# Designing a minibinder for a FeoA-like domain

How can a small protein cover a greasy patch while satisfying the polar groups around it? This site offers hydrophobic side chains to bury, arginines along its rim, and a strand edge whose backbone can accept a hydrogen-bonding partner. The target is a ferrous iron transporter FeoA-like domain-containing protein from Bdellovibrionales, and the binder has 85 residues. All structures and binding outcomes here are computer predictions, not measurements.

Target sequence: MESVENPDQTLADMPIGAVSQIQKLSGDMELNRRLREIGFYEGAIIKVQGRMPFHGPMVIELDSCSLALRLGEAQQLIVRRCP

Starting binder: MSEEEFIELYLDENKDPFALVVLLFAKGKIKNVIFILPDKGGILLIRYNEDKNEVEIILISDGKPRIARISFKRFEELVEEEEEE

Predicted complex (target, then binder):
Amino acid sequence: MESVENPDQTLADMPIGAVSQIQKLSGDMELNRRLREIGFYEGAIIKVQGRMPFHGPMVIELDSCSLALRLGEAQQLIVRRCP
Amino acid sequence: MSEEEFIELYLDENKDPFALVVLLFAKGKIKNVIFILPDKGGILLIRYNEDKNEVEIILISDGKPRIARISFKRFEELVEEEEEE
């Protein structure tokens, strides 16, 4: 019976085009603060705009804003893929 | 520090994401991008000015922003200089 929950994953695991919702900012306090200041907070919807192969860096989009992330940073964002 | 030296310092530290950014700018997929600087607590905002074919790099940290402008061709060259082998 259980709730069918989309699994929480790191943003680093998302493919190009994936639309996800931020569930948790699990990085250090300064990174989390800066992410929230620019709009990347829990509940925000993001889309992977591009990435380099083999778990390379990523560019994600929130509204009209794009954010470039290294692998280590992308691993700090816990997301849940939207249907 | 000159404009170019400022740009080169940050490009060296963040090279991998910049290669992706160059590609996305060239394909017209994005027109701007934010890069969070882990060590300094600041933000790099990179904007592509299509009319001038220039990249504007804006460092926002503790005070007024520092701004550097270079041609897109030069930006591309700086990102790619260490990939020739």

The binder lays its first strand along target Ser66 to Ala68 and rests its second helix on the neighboring sheet. Every replacement is in the binder. Each candidate is compared with the template, the best design so far, and the replacements carry forward only when it becomes the new template. They come in pairs, so individual credit is usually uncertain.

## The paired strand and its neighbors

What do D12K and F35Q do? Asp12, in the first helix, has no stable target contact, while Phe35, in the first strand, rests on target Ala68.

Prediction: Neutral, so the template stays. Lys12 makes no stable contact either, and Gln35 only grazes target Leu67, Ala68 and Arg70. An aromatic ring appears dispensable at 35.

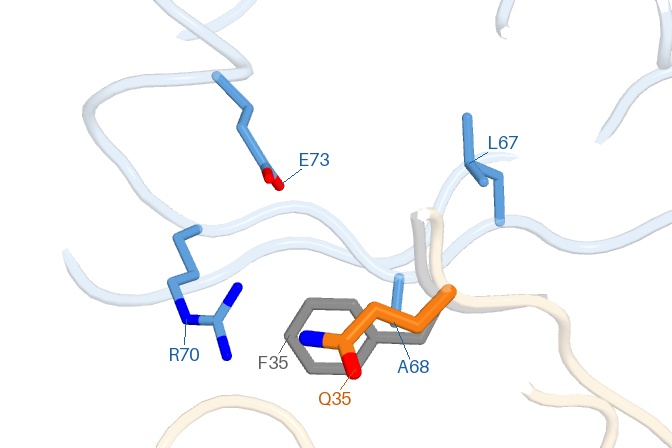
F35Q beside target Leu67, Ala68 and Arg70, with the old side chain gray, the new one orange and target residues blue. In every panel, a dashed line is a polar contact in that particular model; the text follows the consensus of the predictions, so the two can differ.

How do L20Y and I34V fare? Leu20, in the second helix, covers target Gly50 to Met52 and Pro57 to Val59. Ile34 contacts target Ile38, Cys65 and Leu67, and its backbone pairs with Ser66 and Ala68.

Prediction: A much weaker binder is expected. Tyr20 hydrogen-bonds to the backbone of target Arg51 but loses Pro57 and Met58. Val34 keeps the pairing but no longer reaches Cys65. Poorer hydrophobic fit at either position could outweigh the new bond.

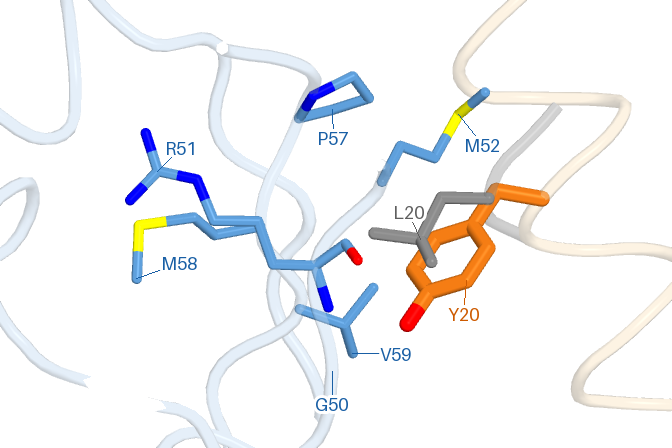
L20Y among target Gly50 to Met52 and Pro57 to Val59.

What follows from I36Y and P38W? Ile36, in the first strand, nestles against target Leu31, Arg34, Leu35 and Leu67. Pro38, in the following loop, brushes target Glu73.

Prediction: Affinity is predicted to be far lower, and the binder cannot be placed reliably. Two large aromatics may crowd this end of the strand.

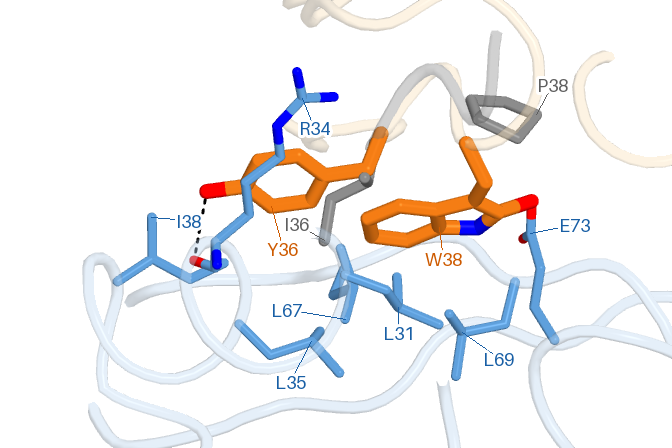
I36Y and P38W near target Leu31, Arg34, Leu35, Leu67 and Glu73.

What happens with I34S and F35L? Ile34 lies against target Ile38, Cys65 and Leu67, and Phe35 against Ala68.

Prediction: Strongly deleterious, with no dependable model of the complex. Since 35 tolerates glutamine, suspicion falls on Ser34, which is small and polar and would leave a hydrophobic surface uncovered.

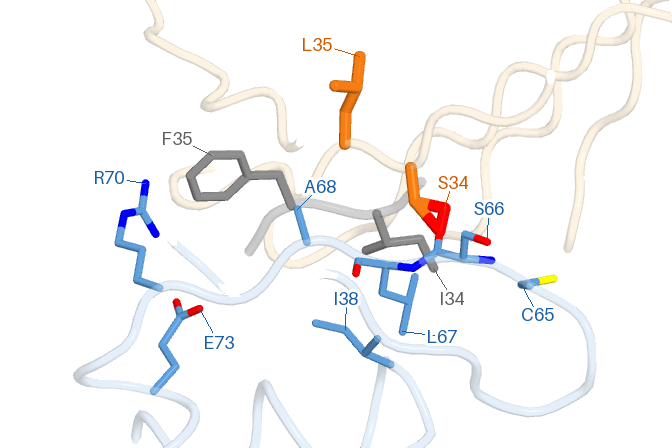
I34S and F35L near target Ile38 and Cys65 to Ala68.

What about E13L and I34R? The backbone of loop residue Glu13 hydrogen-bonds to target Arg70, and Ile34 occupies the patch beside target Leu67.

Prediction: This is a far poorer predicted binder, and its placement is uncertain. Arginine would put a charge against nonpolar surface, a plausible cost, though losing an acid near target Arg70 could also matter.

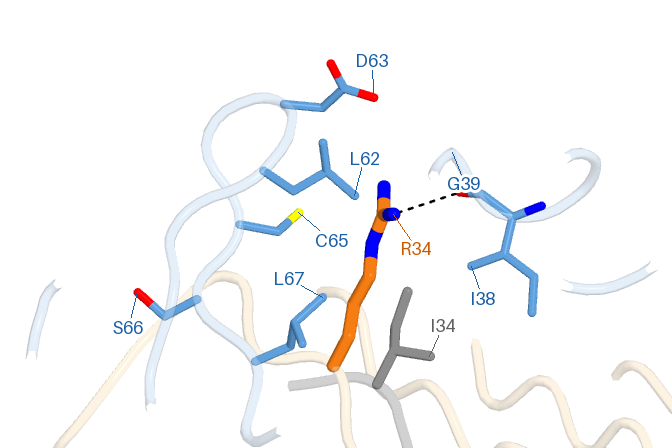
I34R near target Ile38, Cys65 and Leu67.

## The loops and the rim

How do K29R and I43V affect binding? Loop residue Lys29 makes a backbone hydrogen bond to target Gln49. Ile43, in the second strand, just reaches target Ile38.

Prediction: Strongly deleterious, and no trustworthy arrangement emerges. Both replacements are conservative, and the contacts do not explain so large an effect.

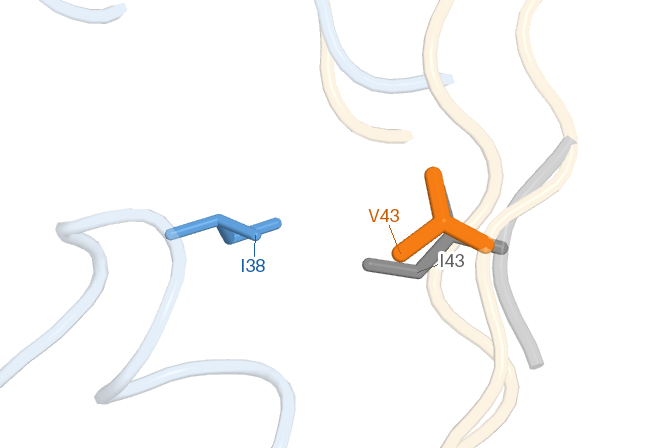
I43V near target Ile38, with the candidate superimposed on the template's pose.

What is the effect of N14K and D16T? Asn14 sits in a loop, lightly touching target Arg70. Asp16, in the second helix, lies against target Pro57.

Prediction: The candidate is expected to bind far more weakly, and its position on the target is unresolved. Adding a positive charge and removing a negative one may be unfavorable near target Arg70.

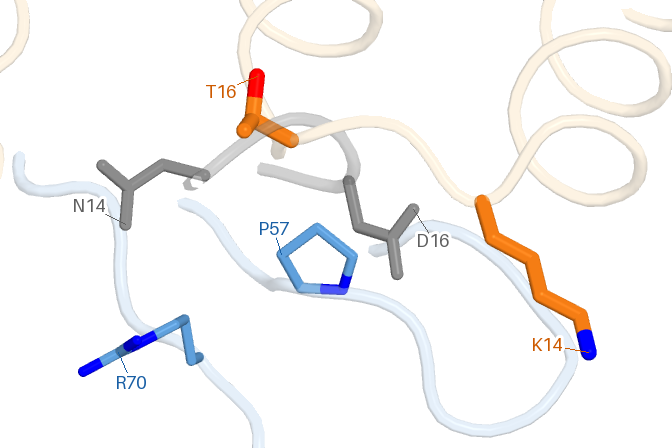
D16T and N14K beside target Pro57 and Arg70.

What do N14Q and I34F bring? Asn14 skims target Arg70, while Ile34 contacts Ile38, Cys65 and Leu67.

Prediction: Predicted affinity is about the same, and the template is unchanged. Gln14 hydrogen-bonds to target Arg70. Phe34 keeps the strand pairing and the contacts with Ile38 and Cys65, but gives up Leu67. Position 34 seems to accept another large hydrophobe, although a gain and a loss could be cancelling.

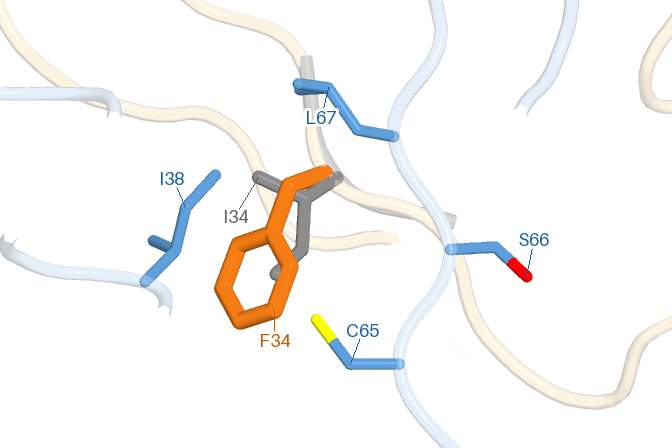
I34F beside target Ile38, Cys65 and Leu67.

How does the binder respond to N14D and P38A? Both are loop positions with only glancing contacts, Asn14 to target Arg70 and Pro38 to target Glu73.

Prediction: Much lower predicted affinity, with the binder shifted on the target. Asp14 still only grazes Arg70, so simple charge matching does not account for position 14. Ala38 makes a backbone hydrogen bond to target Arg34. Binder Val33 trades its packing on target Ser66 to Ala68 for a backbone bond to Ser66, and binder Phe35 moves onto target Ile38 and Cys65. The strand appears to have slipped, perhaps because proline was shaping the loop.

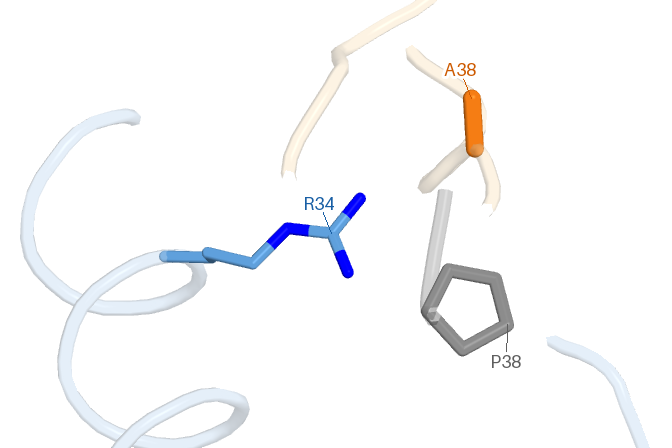
P38A near target Arg34, with the template superimposed on the candidate's pose.

## Packing along the first strand

What comes of P17Q and I36L? Pro17, in the second helix, contacts target Pro57 and Arg70. Ile36 contacts target Leu31, Arg34, Leu35 and Leu67.

Prediction: A stronger binder is expected, and it becomes the template. Gln17 keeps target Pro57, and Leu36 keeps its neighbors except Leu31. Elsewhere, binder Ile30 meets target Val59, Asn32 hydrogen-bonds to the backbone of target Ser64, and the Gly42 backbone bonds to target Arg34. Either replacement may let the binder seat more snugly.

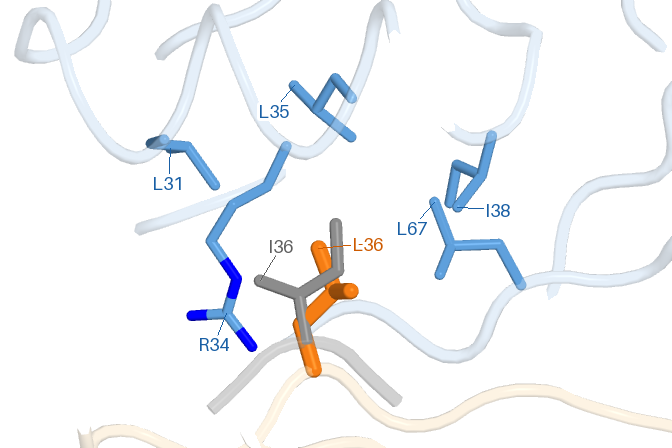
I36L among target Leu31, Arg34, Leu35, Ile38 and Leu67.

How do V33L and F35V compare? Val33 lies along target Ser66 to Ala68, and Phe35, on the same face of the strand, covers Ala68.

Prediction: This is a poorer predicted binder. Leu33 also reaches target Val59, Val35 scarcely meets Ala68, and binder Gln17 now contacts Ala68. However, binder Leu24 loses target Gly50, and Ile30 loses Gln49 and Val59. Extra bulk at 33 may push these neighbors away.

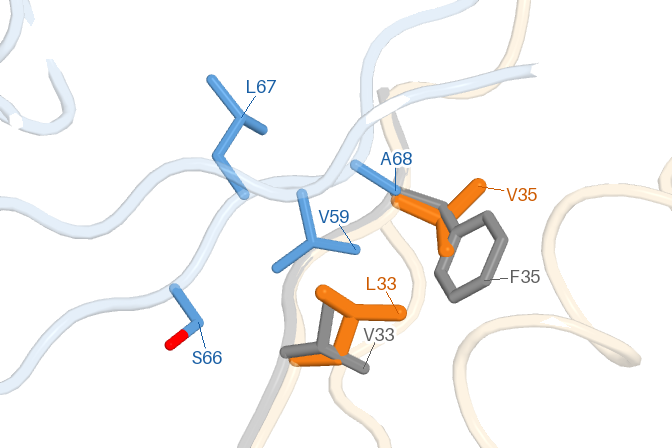
V33L and F35V beside target Val59 and Ser66 to Ala68.

What results from V33A and E83L? Val33 rests on target Ser66 to Ala68. Glu83, in the third helix, has no lasting target contact.

Prediction: Beneficial, and this candidate is the new template. Ala33 only brushes target Ser66, and Leu83 makes no steady contact. Yet binder Leu20 gains packing on target Pro57, and Asn32 gains a backbone hydrogen bond to Ser66. A small side chain at 33 may allow a closer approach, though an indirect effect of Leu83 remains possible.

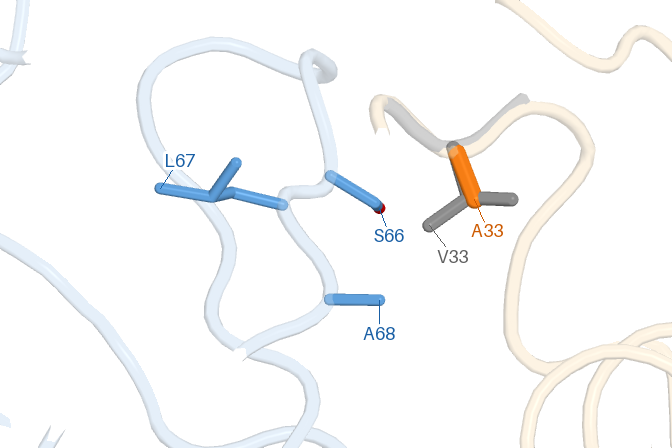
V33A beside target Ser66, Leu67 and Ala68.

What do E13G and L36F change? In this template Glu13 only skims target Arg70, and Leu36 contacts target Arg34, Leu35 and Leu67.

Prediction: Predicted affinity is lower. Gly13 still skims Arg70. Phe36 additionally reaches target Leu31, Ile38 and Leu69 and makes a backbone hydrogen bond to Arg70. More contact need not mean better fit: the ring may be too bulky, or glycine may loosen its loop.

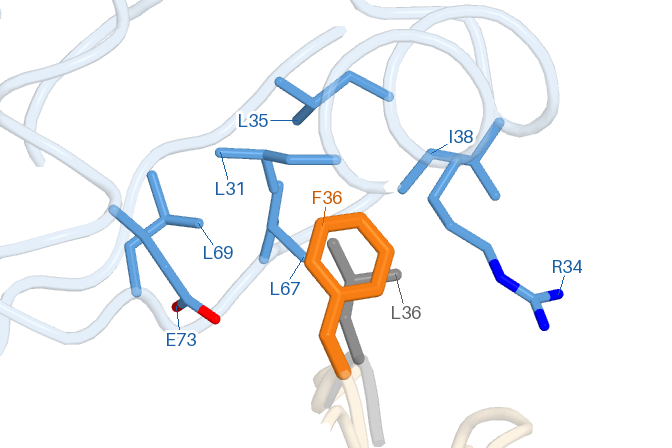
L36F among target Leu31, Arg34, Leu35, Ile38, Leu67 and Leu69.

## The sheet face and the strand's ends

How do A19V and I30L fare? Ala19, in the second helix, lightly touches target Met52. Ile30, in the loop before the first strand, contacts target Gln49, Val59 and Ser66.

Prediction: The candidate is expected to be a weaker binder. Val19 gains nothing, and Leu30 retains only Val59. Binder Leu24 loses target Gln49, and Asn32 loses hydrogen bonds to Ser64 and Ser66. Isoleucine's branching may help position the start of the strand.

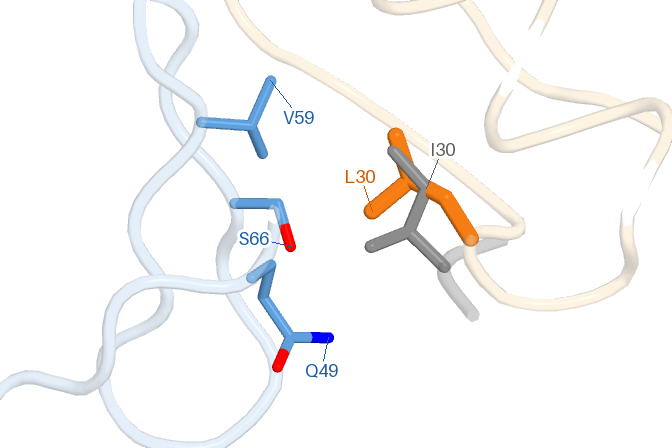
I30L beside target Gln49, Val59 and Ser66.

What happens with D16T and L36A? Asp16 lies on target Pro57, and Leu36 against target Arg34, Leu35 and Leu67.

Prediction: Strongly deleterious. Thr16 keeps Pro57, but Ala36 only grazes Arg34. A new salt bridge from binder Asp39 to target Arg70 and packing of Ile43 on target Arg34 do not compensate. Lost hydrophobic burial is a likely cause, although D16T also appears in an earlier, much poorer candidate.

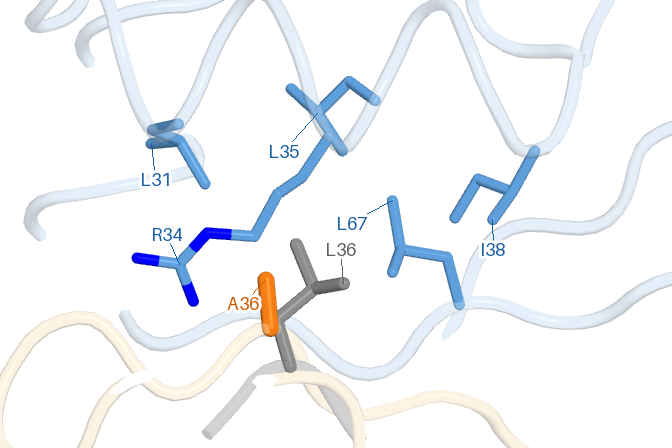
L36A among target Leu31, Arg34, Leu35 and Leu67.

What about A19D and N32D? Ala19 borders target Met52. Asn32, in the first strand, hydrogen-bonds to the backbone of target Ser64 and Ser66, and its own backbone also bonds to Ser66.

Prediction: This is a much poorer predicted binder. Asp19 still only brushes Met52, Asp32 keeps just the bond to the Ser66 backbone, and binder Leu36 loses target Leu35. Aspartate lacks asparagine's side-chain donor, which may explain the loss of Ser64. A charge at 19 could also be costly.

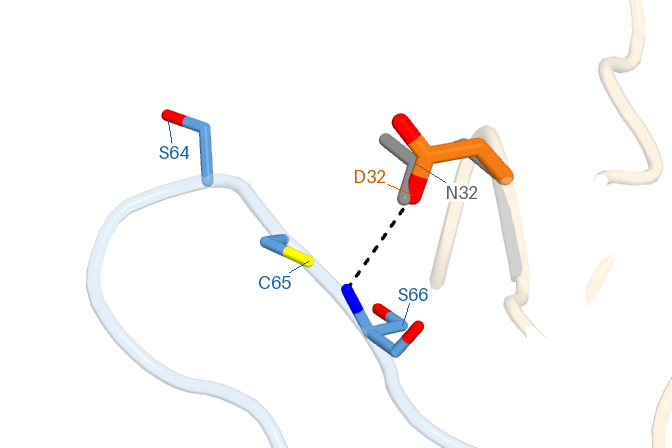
N32D beside target Ser64, Cys65 and Ser66.

What is the effect of N32S and L36Y? Asn32 bonds to target Ser64 and Ser66, while Leu36 contacts target Arg34, Leu35 and Leu67.

Prediction: Far weaker binding is expected. Ser32 loses the hydrogen bonds, probably because it is too short. Tyr36 contacts target Leu31 and Arg34 and makes a backbone bond to Arg70, but leaves Leu35 and Leu67. Binder Ile30, Ile34 and Gly42 lose target Ser66, Cys65 and Arg34, respectively. Both ends of the strand seem disturbed.

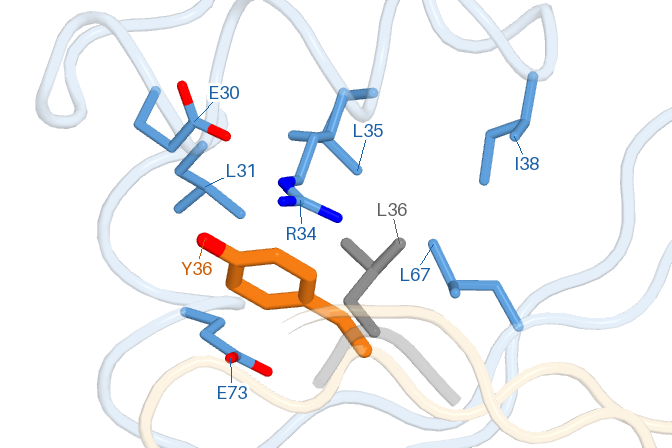
L36Y among target Leu31, Arg34, Leu35 and Leu67.

What do F35I and I57V do? Phe35 rests on target Ala68. Binder Ile57, in the third strand, has no stable target contact.

Prediction: Predicted affinity is higher, and the candidate becomes the template. Ile35 only brushes Ala68, and Val57 has no stable contact. Binder Gln17 loses target Pro57, and Ile34 loses Cys65. The contacts do not explain the gain, which may arise within the binder's own fold.

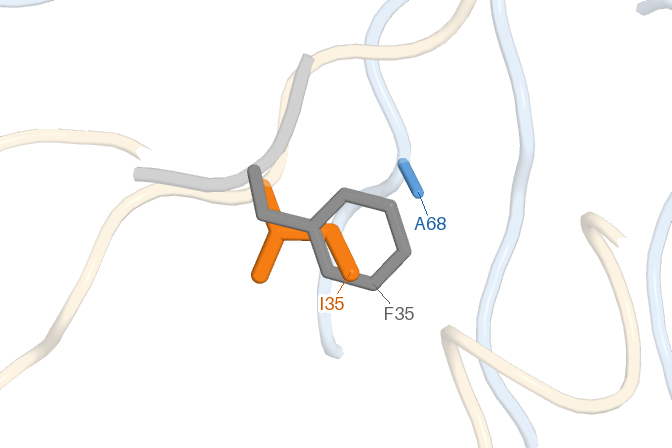
F35I beside target Ala68.

## What this target wants

The best design overall carries P17Q, V33A, F35I, I36L, I57V and E83L. It is a far better predicted binder than the starting design, and its interface is modelled with confidence.

Final binder: MSEEEFIELYLDENKDQFALVVLLFAKGKIKNAIILLPDKGGILLIRYNEDKNEVEVILISDGKPRIARISFKRFEELVEEELEE

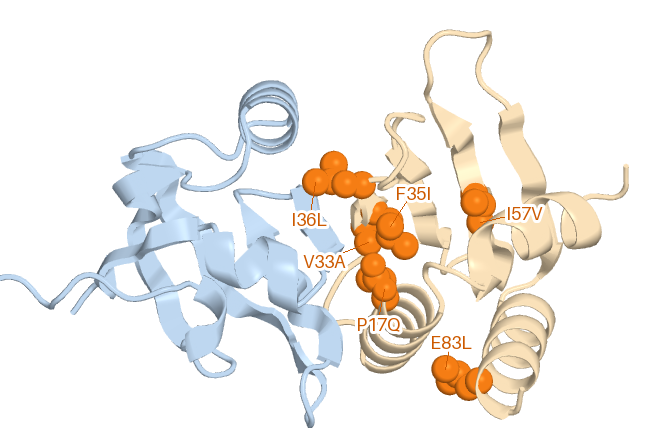
The final complex, with the target pale blue, the binder pale orange and side chains that differ from the start as orange spheres.

The predictions favor a paired strand with hydrophobic support. Binder position 34 pairs its backbone with target Ser66 and Ala68, and suits a large nonpolar side chain, isoleucine or phenylalanine, against target Ile38. Position 36 favors a medium aliphatic residue such as leucine against target Leu67. Between them, 35 needs little direct contact, while 33 does best when small. Asparagine at 32 supplies hydrogen bonds to the backbone of target Ser64 and Ser66.

On the target's sheet, binder Leu20, Leu24 and Ile30 provide aliphatic cover around Val59, with Asp16 against Pro57. At the rim, the binder's Glu13 backbone, Asn14 and Leu36 backbone hydrogen-bond to target Arg70, which also contacts Gln17 and Pro38. The backbones of binder Leu37 and Gly42 bond to target Arg34.

Bearing in mind that replacements come in pairs, the predictions argue against small or charged residues at 34, aromatics or alanine at 36, extra bulk at 19, 20 or 33, and a charge at 14. They also favor leaving binder Asp16, Ile30, Asn32 and Pro38 as they are.